# Nanobody design review: a plasmid stabilization protein

The target is a plasmid stabilization protein from Geobacteraceae.

Target sequence: MNIRFLEPAQNELDDAFDWYEMEQSGLGHRFLAEIQSALKRITVFPDSCSVIAPGLRRCMTRKFPYILVYGVERDTVIVVAVAHMHRRPRYWQGR

Starting nanobody, numbered sequentially along the chain: QVQLQESGGGLVQAGGSLRLSCAASGNESARRRMGWYRQAPGKEREFVAAIRDSGFTLYADSVKGRFTISRDNAKNTVYLQMNSLKPEDTAVYYCASFAFFYWGQGTQVTVSS

Co-folded model of the target and the binder:
Amino acid sequence: MNIRFLEPAQNELDDAFDWYEMEQSGLGHRFLAEIQSALKRITVFPDSCSVIAPGLRRCMTRKFPYILVYGVERDTVIVVAVAHMHRRPRYWQGR
Amino acid sequence: QVQLQESGGGLVQAGGSLRLSCAASGNESARRRMGWYRQAPGKEREFVAAIRDSGFTLYADSVKGRFTISRDNAKNTVYLQMNSLKPEDTAVYYCASFAFFYWGQGTQVTVSS
């Protein structure tokens, strides 16, 4: 399956990486590895994560307080948000 | 579709300098944040530096004060000026964009003692 990020989700991932890397050298890389691992699981098992709205699912990262909000269209996983768990619920609605 | 082309690598003695270039083409949003990673033989790829379209920069602790990232938006090019080079800086240097999902082919930097 292919992976595509909506532009706000791209920005959220880049911002999170920079924040972690500013906290500790190398920590941004570990965060990204967790995101890539979660995306790999989603591409293998696209229906395994919790449904949170029509056509949208949520997948938790294991070692970081982040979730991936995504939908599936044809052969493509569309990442709608890369959200810190403390963000306002459903702040990504309207994307 | 982002295409990234690095240049400027080579062999240099310790204490020397090199300037790497990365020409970018394709999706404008993927060029919003660009950066450099490096990978030494037998090691994992590590973050070096990043720059945003606003000019904001971020550096790994290991290169702060020695390396400078910059960009020329008119040329869609990002530069890495590497000064005071050490043998530990020997690696393949990769240009990258958007959460490091788009990578160049890499350019070799070798620092001899």
């Amino acid at each position: 399956m292919n992976i595509r990020f909506l532009e706000p989700a791209q920005n959220e991932l880049d911002d999170a990486f920079d924040w972690y890397e500013m906290e500790q050298s190398g920590l941004g890389h570990r965060f990204l590895a967790e995101i890539q691992s979660a995306l790999k699981r989603i591409t293998v098992f696209p229906d395994s994560c919790s449904v949170i709205a029509p056509g949208l699912r949520r997948c938790m990262t294991r070692k970081f307080p982040y979730i991936l909000v995504y939908g599936v269209e044809r052969d493509t996983v569309i990442v709608v948000a890369v959200a810190h768990m403390h963000r306002r619920p459903r702040y990504w609605q309207g994307r | 579709q982002v295409q990234l082309q690095e240049s400027g690598g080579g062999l240099v003695q310790a204490g020397g300098s090199l300037r790497l270039s990365c020409a970018a083409s394709g999706n404008e949003s993927a060029r919003r944040r660009m950066g450099w990673y490096r990978q030494a033989p037998g090691k994992e790829r590590e973050f070096v530096a990043a720059i945003r379209d606003s000019g904001f920069t971020l550096y790994a602790d290991s290169v702060k004060g020695r390396f400078t990232i910059s960009r020329d938006n008119a040329k869609n090019t990002v530069y890495l000026q590497m000064n005071s080079l050490k043998p530990e800086d020997t690696a393949v240097y990769y240009c990258a964009s958007f959460a490091f999902f788009y990578w160049g082919q890499g350019t070799q930097v070798t620092v001899s003692s």

All structures and binding outcomes here are computed predictions, not measurements.

## Step 1: S29K

The nanobody's S29, in CDR1, rests against target E7 and is changed to lysine. The edit is predicted to destabilize the complex strongly, so the starting sequence remains the working design. No reliable binding pose emerges. Lysine looks like a natural partner for glutamate, and the contacts do not explain why it fares so poorly.

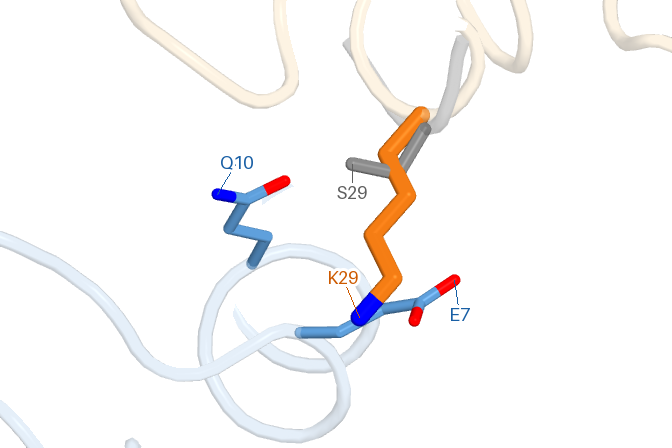
S29K overlaid on the earlier pose near target E7 and Q10, with the old side chain in gray, the new one in orange and target residues in blue. Only one of the repeated predictions is pictured each time, with dashes for its possible hydrogen bonds; the text goes by what most predictions agree on, which may be fewer bonds.

## Step 2: F98Y

In CDR3, F98 lies against target F5 and Q10, and tyrosine adds a hydroxyl to its ring. A large destabilization is predicted, and F98 stays. The variant cannot be placed on the target with confidence. One possibility is that the site fits phenylalanine closely and offers the hydroxyl neither room nor a hydrogen-bond partner.

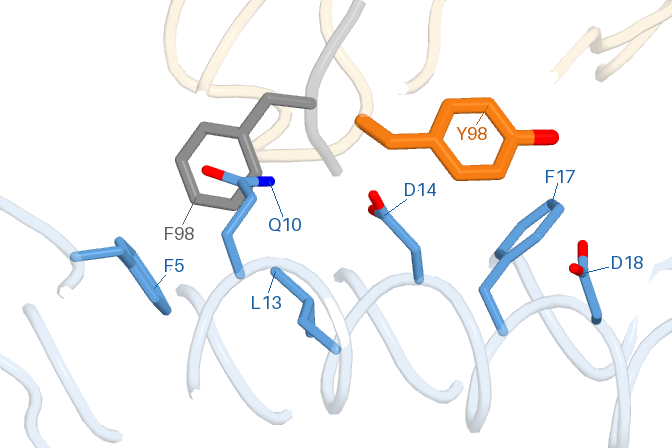
F98Y among target F5, Q10, L13, D14, F17 and D18.

## Step 3: R52Q+A99F

R52 in CDR2 forms salt bridges with target D15 and D18. A99 in CDR3 touches target L13 and makes a backbone hydrogen bond to D14. Changing them to glutamine and phenylalanine is predicted to stabilize the complex, and both edits enter the working design.

The pose shifts. Q52 only grazes target D18, while F99 spreads over target L13, D14, F17 and L32. Binder R33 gains a salt bridge to target D14, and F98 reaches target L13 and D14. In exchange, R32 stops packing against target N11, and framework F47 leaves target F17 and E21. Greater burial of nonpolar surface may outweigh these losses, but neither edit can be credited alone.

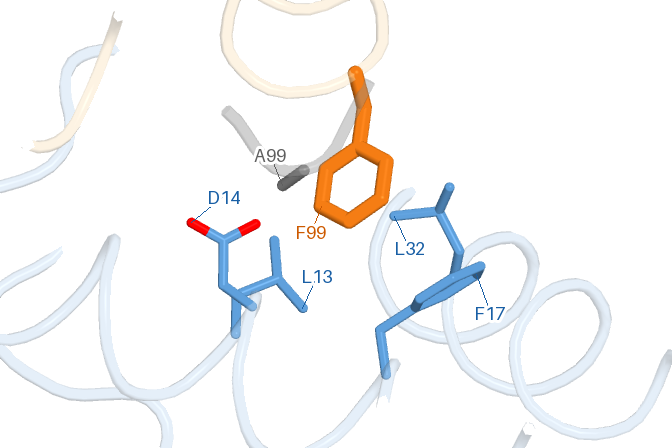
A99F with target L13, D14, F17 and L32.

## Step 4: R33L

R33 in CDR1 now pairs with target D14 and D18, hydrogen-bonds to the D14 backbone and leans on target F17. Substituting leucine is predicted to destabilize the complex severely, and the edit is dropped. The nanobody's position becomes uncertain. Leucine could supply nonpolar contact, but it has no charge or side-chain donor for the aspartates, which probably explains the loss.

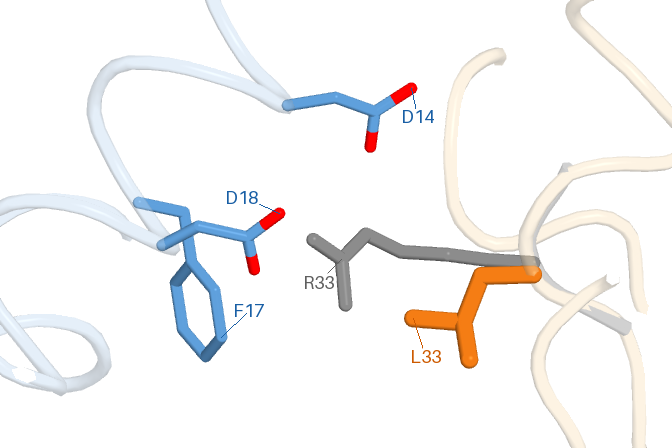
R33L overlaid on the earlier pose, beside target D14, F17 and D18.

## Step 5: R33L+F101E

Leucine again replaces R33, the partner of target D14, F17 and D18. At the same time, glutamate replaces F101, a CDR3 residue touching target F5 and L39. The pair is predicted to destabilize the complex greatly and is not kept. There is no dependable pose to inspect. Since R33L alone has a similar effect, this step says little about F101E.

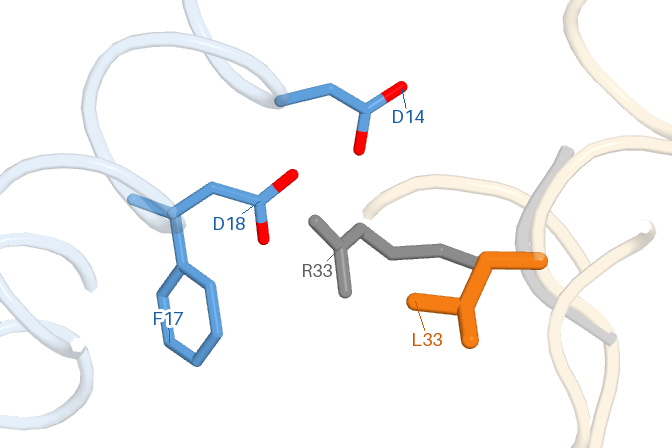
The R33L edit of the pair, superimposed on the earlier pose with target D14, F17 and D18.

## Step 6: R32G

R32 in CDR1 lies along target D14 and forms salt bridges with D14, D15 and D18. Glycine removes its side chain altogether. The prediction is a strongly destabilized complex, so R32 is retained. No convincing binding mode is found. The likely cost is the loss of positive charge facing the acidic helix, although glycine may also loosen the loop.

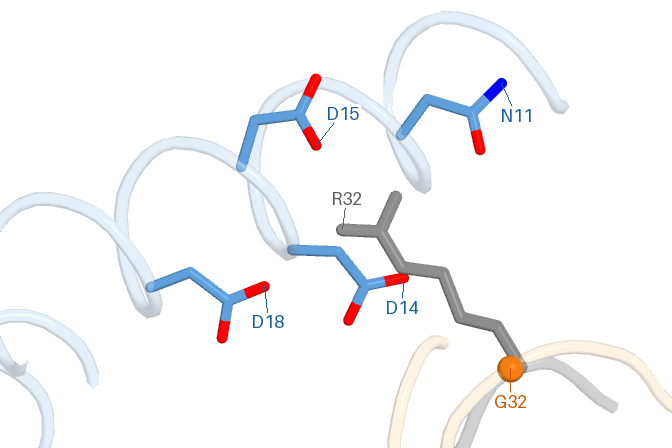
R32G placed on the earlier pose, with target N11, D14, D15 and D18.

## Step 7: F56K

F56 in CDR2, which has no consistent contact with the target, becomes lysine. This is predicted to destabilize the complex by a wide margin, and the working design is unchanged. The variant has no trustworthy pose, and direct contacts do not account for that. The aromatic ring might support the shape of CDR2.

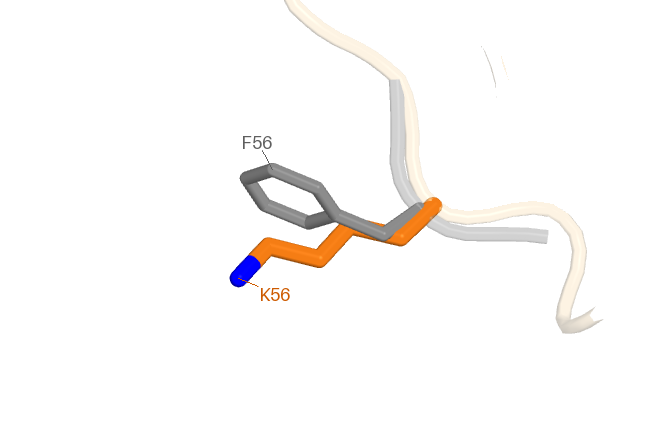
F56K overlaid on the earlier pose, with no target residue near enough to draw.

## Step 8: F99V

F99 covers target L13, D14, F17 and L32, and valine is a smaller, branched replacement. The edit is predicted to stabilize the complex, so the working design now carries R52Q+A99V relative to the start.

In a shifted pose, V99 touches the same target residues and restores the backbone hydrogen bond to D14. Framework Y37 and F47 close onto target F17, and R32 again lies against target N11. Meanwhile R33 gives up its salt bridge to target D14 and its contact with F17, and F101 leaves target L39. Valine plausibly fills the nonpolar site while letting the CDR3 backbone and the framework sit closer.

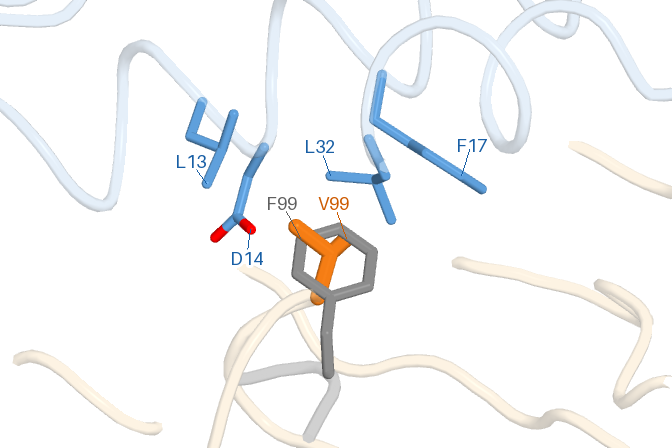
F99V against target L13, D14, F17 and L32.

## Step 9: L58F

L58 in CDR2 sits against target D18 and M22 and is enlarged to phenylalanine. The modelled complex is greatly destabilized, so leucine stays.

F58 keeps the same partners, but contacts change elsewhere. Y37 leaves target F17, Q52 loses a hydrogen bond to target D15, and F98 leaves target F5. N27 gains a hydrogen bond to target E7, and F101 reaches target Q10. The larger, rigid ring may be accommodated at the expense of better contacts across the interface.

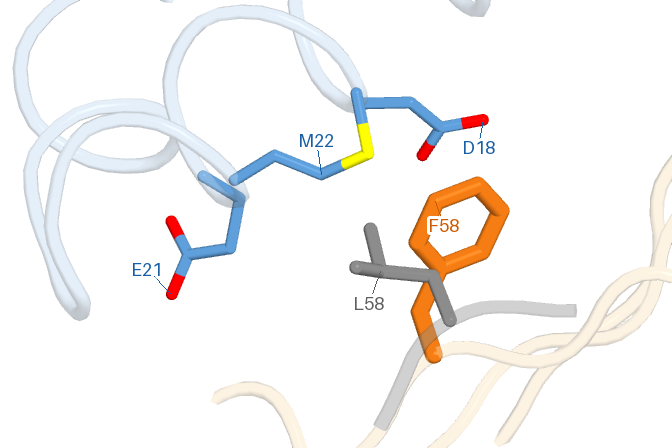
L58F next to target D18, E21 and M22.

## Step 10: R33L

With V99 in place, R33 touches target D14 and D18 and forms a salt bridge only with D18. Leucine is tried in this setting. Once more it is predicted to destabilize the complex strongly, and it is discarded. The lack of a reliable pose suggests that the charge pairing with target D18 matters even when the bridge to D14 is absent.

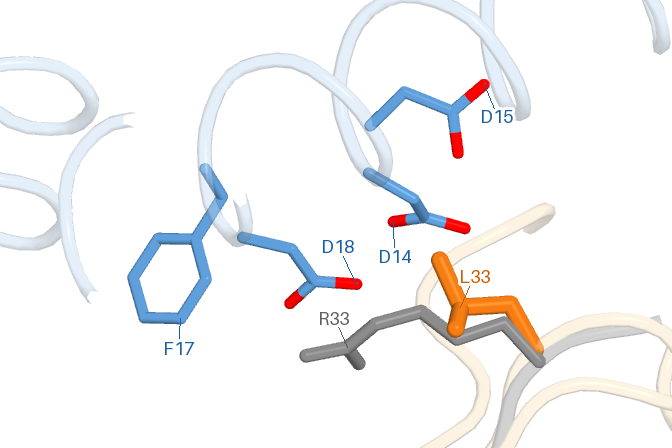
R33L superimposed on the earlier pose near target D14, D15, F17 and D18.

## Step 11: D53R+F101E

D53 in CDR2 has no persistent target contact and is reversed in charge to arginine. F101, now against target I3 and F5, becomes glutamate. Together they are predicted to destabilize the complex severely, and neither is carried forward. The binding geometry is unresolved. Arginine could disturb CDR2, or glutamate could be unwelcome beside nonpolar residues, and this step cannot separate the two.

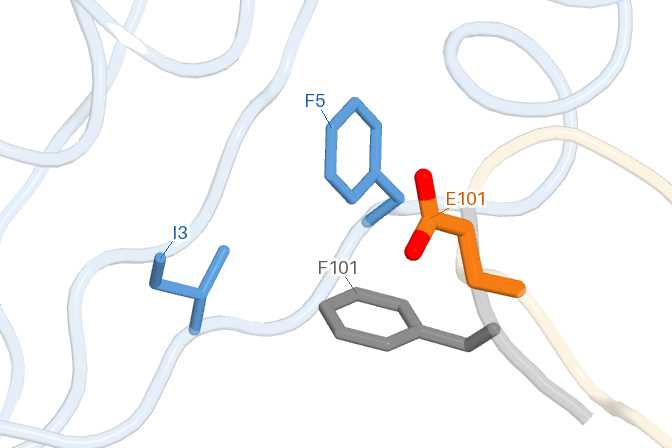
The F101E edit of the pair, overlaid on the earlier pose with target I3 and F5.

## Step 12: R33L+F98I

Leucine replaces R33 at target D14 and D18, while isoleucine replaces F98, which contacts target F5, Q10, L13 and D14. A large predicted destabilization follows, leaving the working design as it is. No pose is well supported. R33L is already very costly in this background, so the effect of F98I cannot be read here.

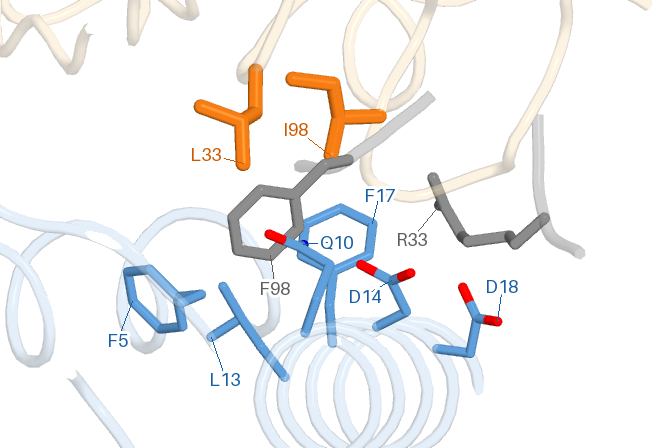
R33L+F98I with target F5, Q10, L13, D14, F17 and D18.

## Step 13: S29I

S29, which no longer holds a steady contact with the target, is changed to isoleucine. The edit is predicted to destabilize the complex greatly, and serine is kept.

I29 makes no lasting contact either, yet the pose moves. Binder R31 gains a backbone hydrogen bond to target N11. R32 turns to target E7 and Q10, giving up its packing against N11 and its salt bridge with D15, and F47 leaves target F17. Since lysine also fares poorly here, a larger side chain may alter how CDR1 presents its arginines.

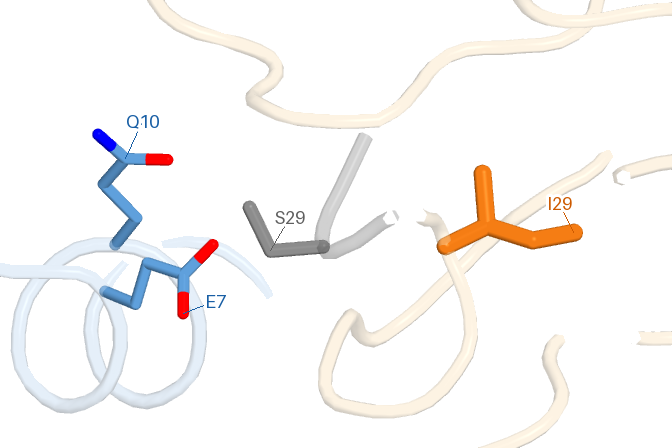
S29I near target E7 and Q10.

## Step 14: F100Y

F100 in CDR3 nestles among target F5, L13, Q36 and L39. Converting it to tyrosine is predicted to destabilize the complex strongly, so F100 remains. The variant yields no credible placement. These surroundings are mostly nonpolar, and a hydroxyl would probably crowd them or have to shed water without gaining a good hydrogen bond.

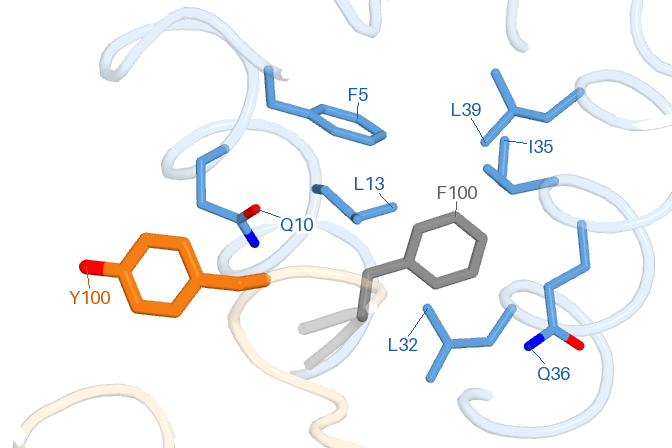
F100Y among target F5, Q10, L13, L32, I35, Q36 and L39.

## Step 15: V99L

V99 contacts target L13, D14, F17 and L32, with a backbone hydrogen bond to D14. Leucine adds a carbon and moves the branch point outward. It is predicted to destabilize the complex, though less than the earlier setbacks, and valine stays.

L99 still touches target L13, D14 and F17 but lacks the L32 contact and the hydrogen bond. Y37 and F47 leave target F17, and F47 also leaves E21. New contacts from S29 to target E7 and from L58 to target E21 apparently do not compensate. Like phenylalanine, leucine may be too long to let the backbone and framework settle against the helix.

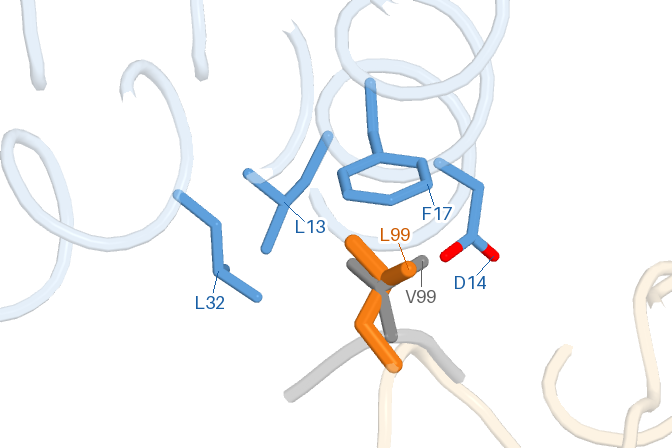
V99L beside target L13, D14, F17 and L32.

## Step 16: A30L

A30 in CDR1 has no regular contact with the target and is enlarged to leucine. The prediction is a stabilized complex, and A30L joins the working design.

L30 has no steady target partner either. Its neighbor R31 gains packing against target Q10, while F56 eases away from target M22 and F98 from target D14. These changes do not clearly explain the gain, though an indirect effect on the conformation of CDR1 is possible.

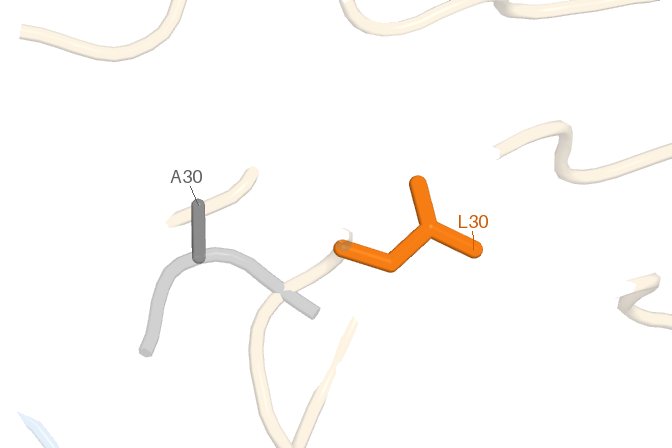
A30L with the old binder overlaid on the new pose, and no target residue near enough to draw.

## Step 17: F56K

F56 now just brushes target M22, and lysine is tried again. It is predicted to destabilize the complex severely and is not adopted. As in step 7, no reliable pose results. The same outcome in two backgrounds suggests a structural role for the ring, or a poor setting for a positive charge.

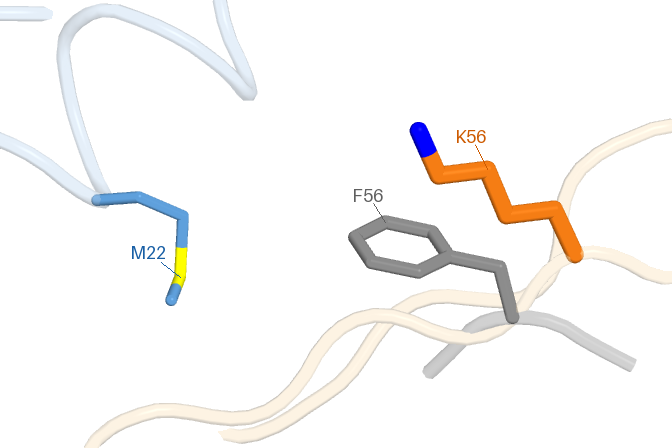
F56K near target M22.

## Step 18: F101E

F101 rests on I3 and F5 in the target's strand, and this time glutamate is introduced alone. The edit is predicted to leave the stability of the complex about unchanged, and the working design keeps F101.

E101 makes only glancing contact with target I3, so the ring's packing seems to contribute little. This points toward D53R as the cause of the loss in step 11, although that edit is never tested alone and the background differs.

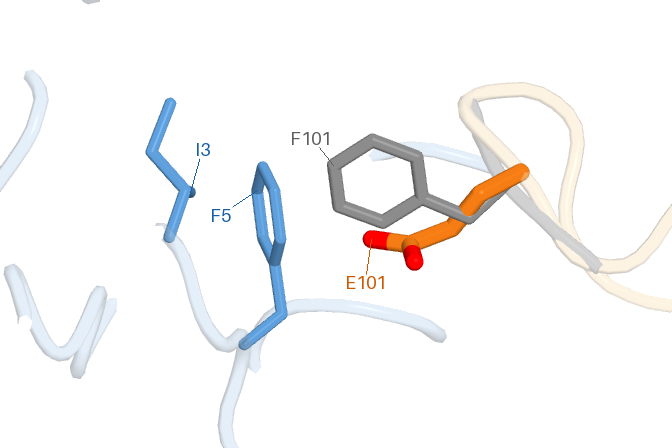
F101E beside target I3 and F5.

## Step 19: F98I

F98, in contact with target F5, Q10 and L13, becomes isoleucine with no accompanying edit. Strong destabilization of the complex is predicted, and phenylalanine is retained.

I98 scarcely reaches the target, brushing only D14. Binder R31 loses its hydrogen bond to target N11 and its salt bridge to D14, and V99 loses its backbone hydrogen bond to target D14. Together with step 2, this suggests a site that needs a flat, unsubstituted ring, whose fit helps align the polar contacts nearby.

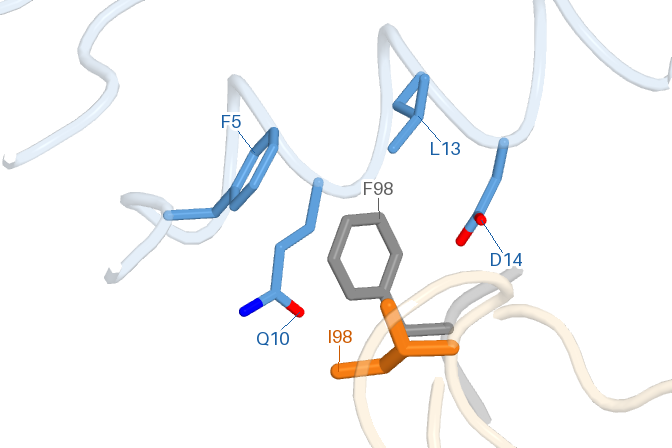
F98I with target F5, Q10, L13 and D14.

## The final design

The best design is the one from step 16, carrying A30L+R52Q+A99V. Together these edits are predicted to stabilize the complex greatly relative to the start, and the interface is modelled with confidence.

Final sequence: QVQLQESGGGLVQAGGSLRLSCAASGNESLRRRMGWYRQAPGKEREFVAAIQDSGFTLYADSVKGRFTISRDNAKNTVYLQMNSLKPEDTAVYYCASFVFFYWGQGTQVTVSS

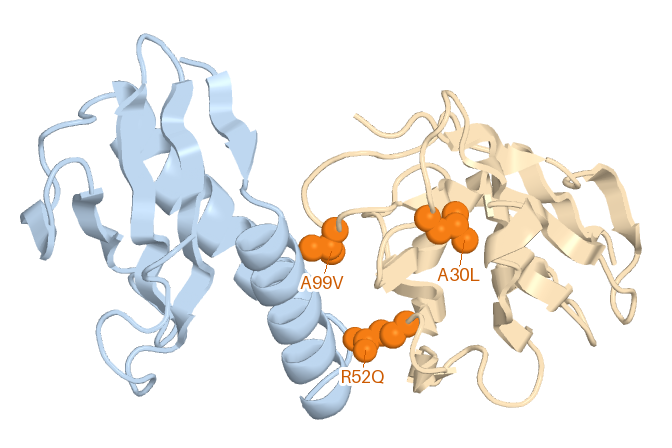
The whole final complex, with the target in pale blue, the binder in pale orange and side chains that differ from the start as orange spheres.

## What this target wants from a binder

The predictions favor a closely fitted, nonpolar CDR3. Binder F98 covers target F5, Q10 and L13, and F100 sits among target F5, L13, I35, Q36 and L39. Between them, position 99 prefers compact valine to leucine or phenylalanine, probably because it reaches target L13, F17 and L32 while preserving the backbone hydrogen bond to D14. Framework Y37 and F47 extend this surface around target F17. Position 101 appears more permissive, since it tolerates glutamate.

They also favor positive charge in CDR1, facing the acidic helix. Binder R31 pairs with target E7 and D14, R32 with target D15, and R33 with target D18. Edits support the importance of R32 and R33, whereas the case for R31 rests on its contacts alone. In CDR2, neutral Q52 suffices for a hydrogen bond to target D15, and L58 suits the surface at target D18 and M22 better than phenylalanine does.

On these predictions, the changes to avoid are removing arginine from binder position 32 or 33, adding a hydroxyl at 98 or 100, replacing the ring at 98 with isoleucine, and enlarging L58 or V99. Binder positions with little direct contact also deserve care: the predictions favor serine at 29, leucine at 30 and phenylalanine at 56.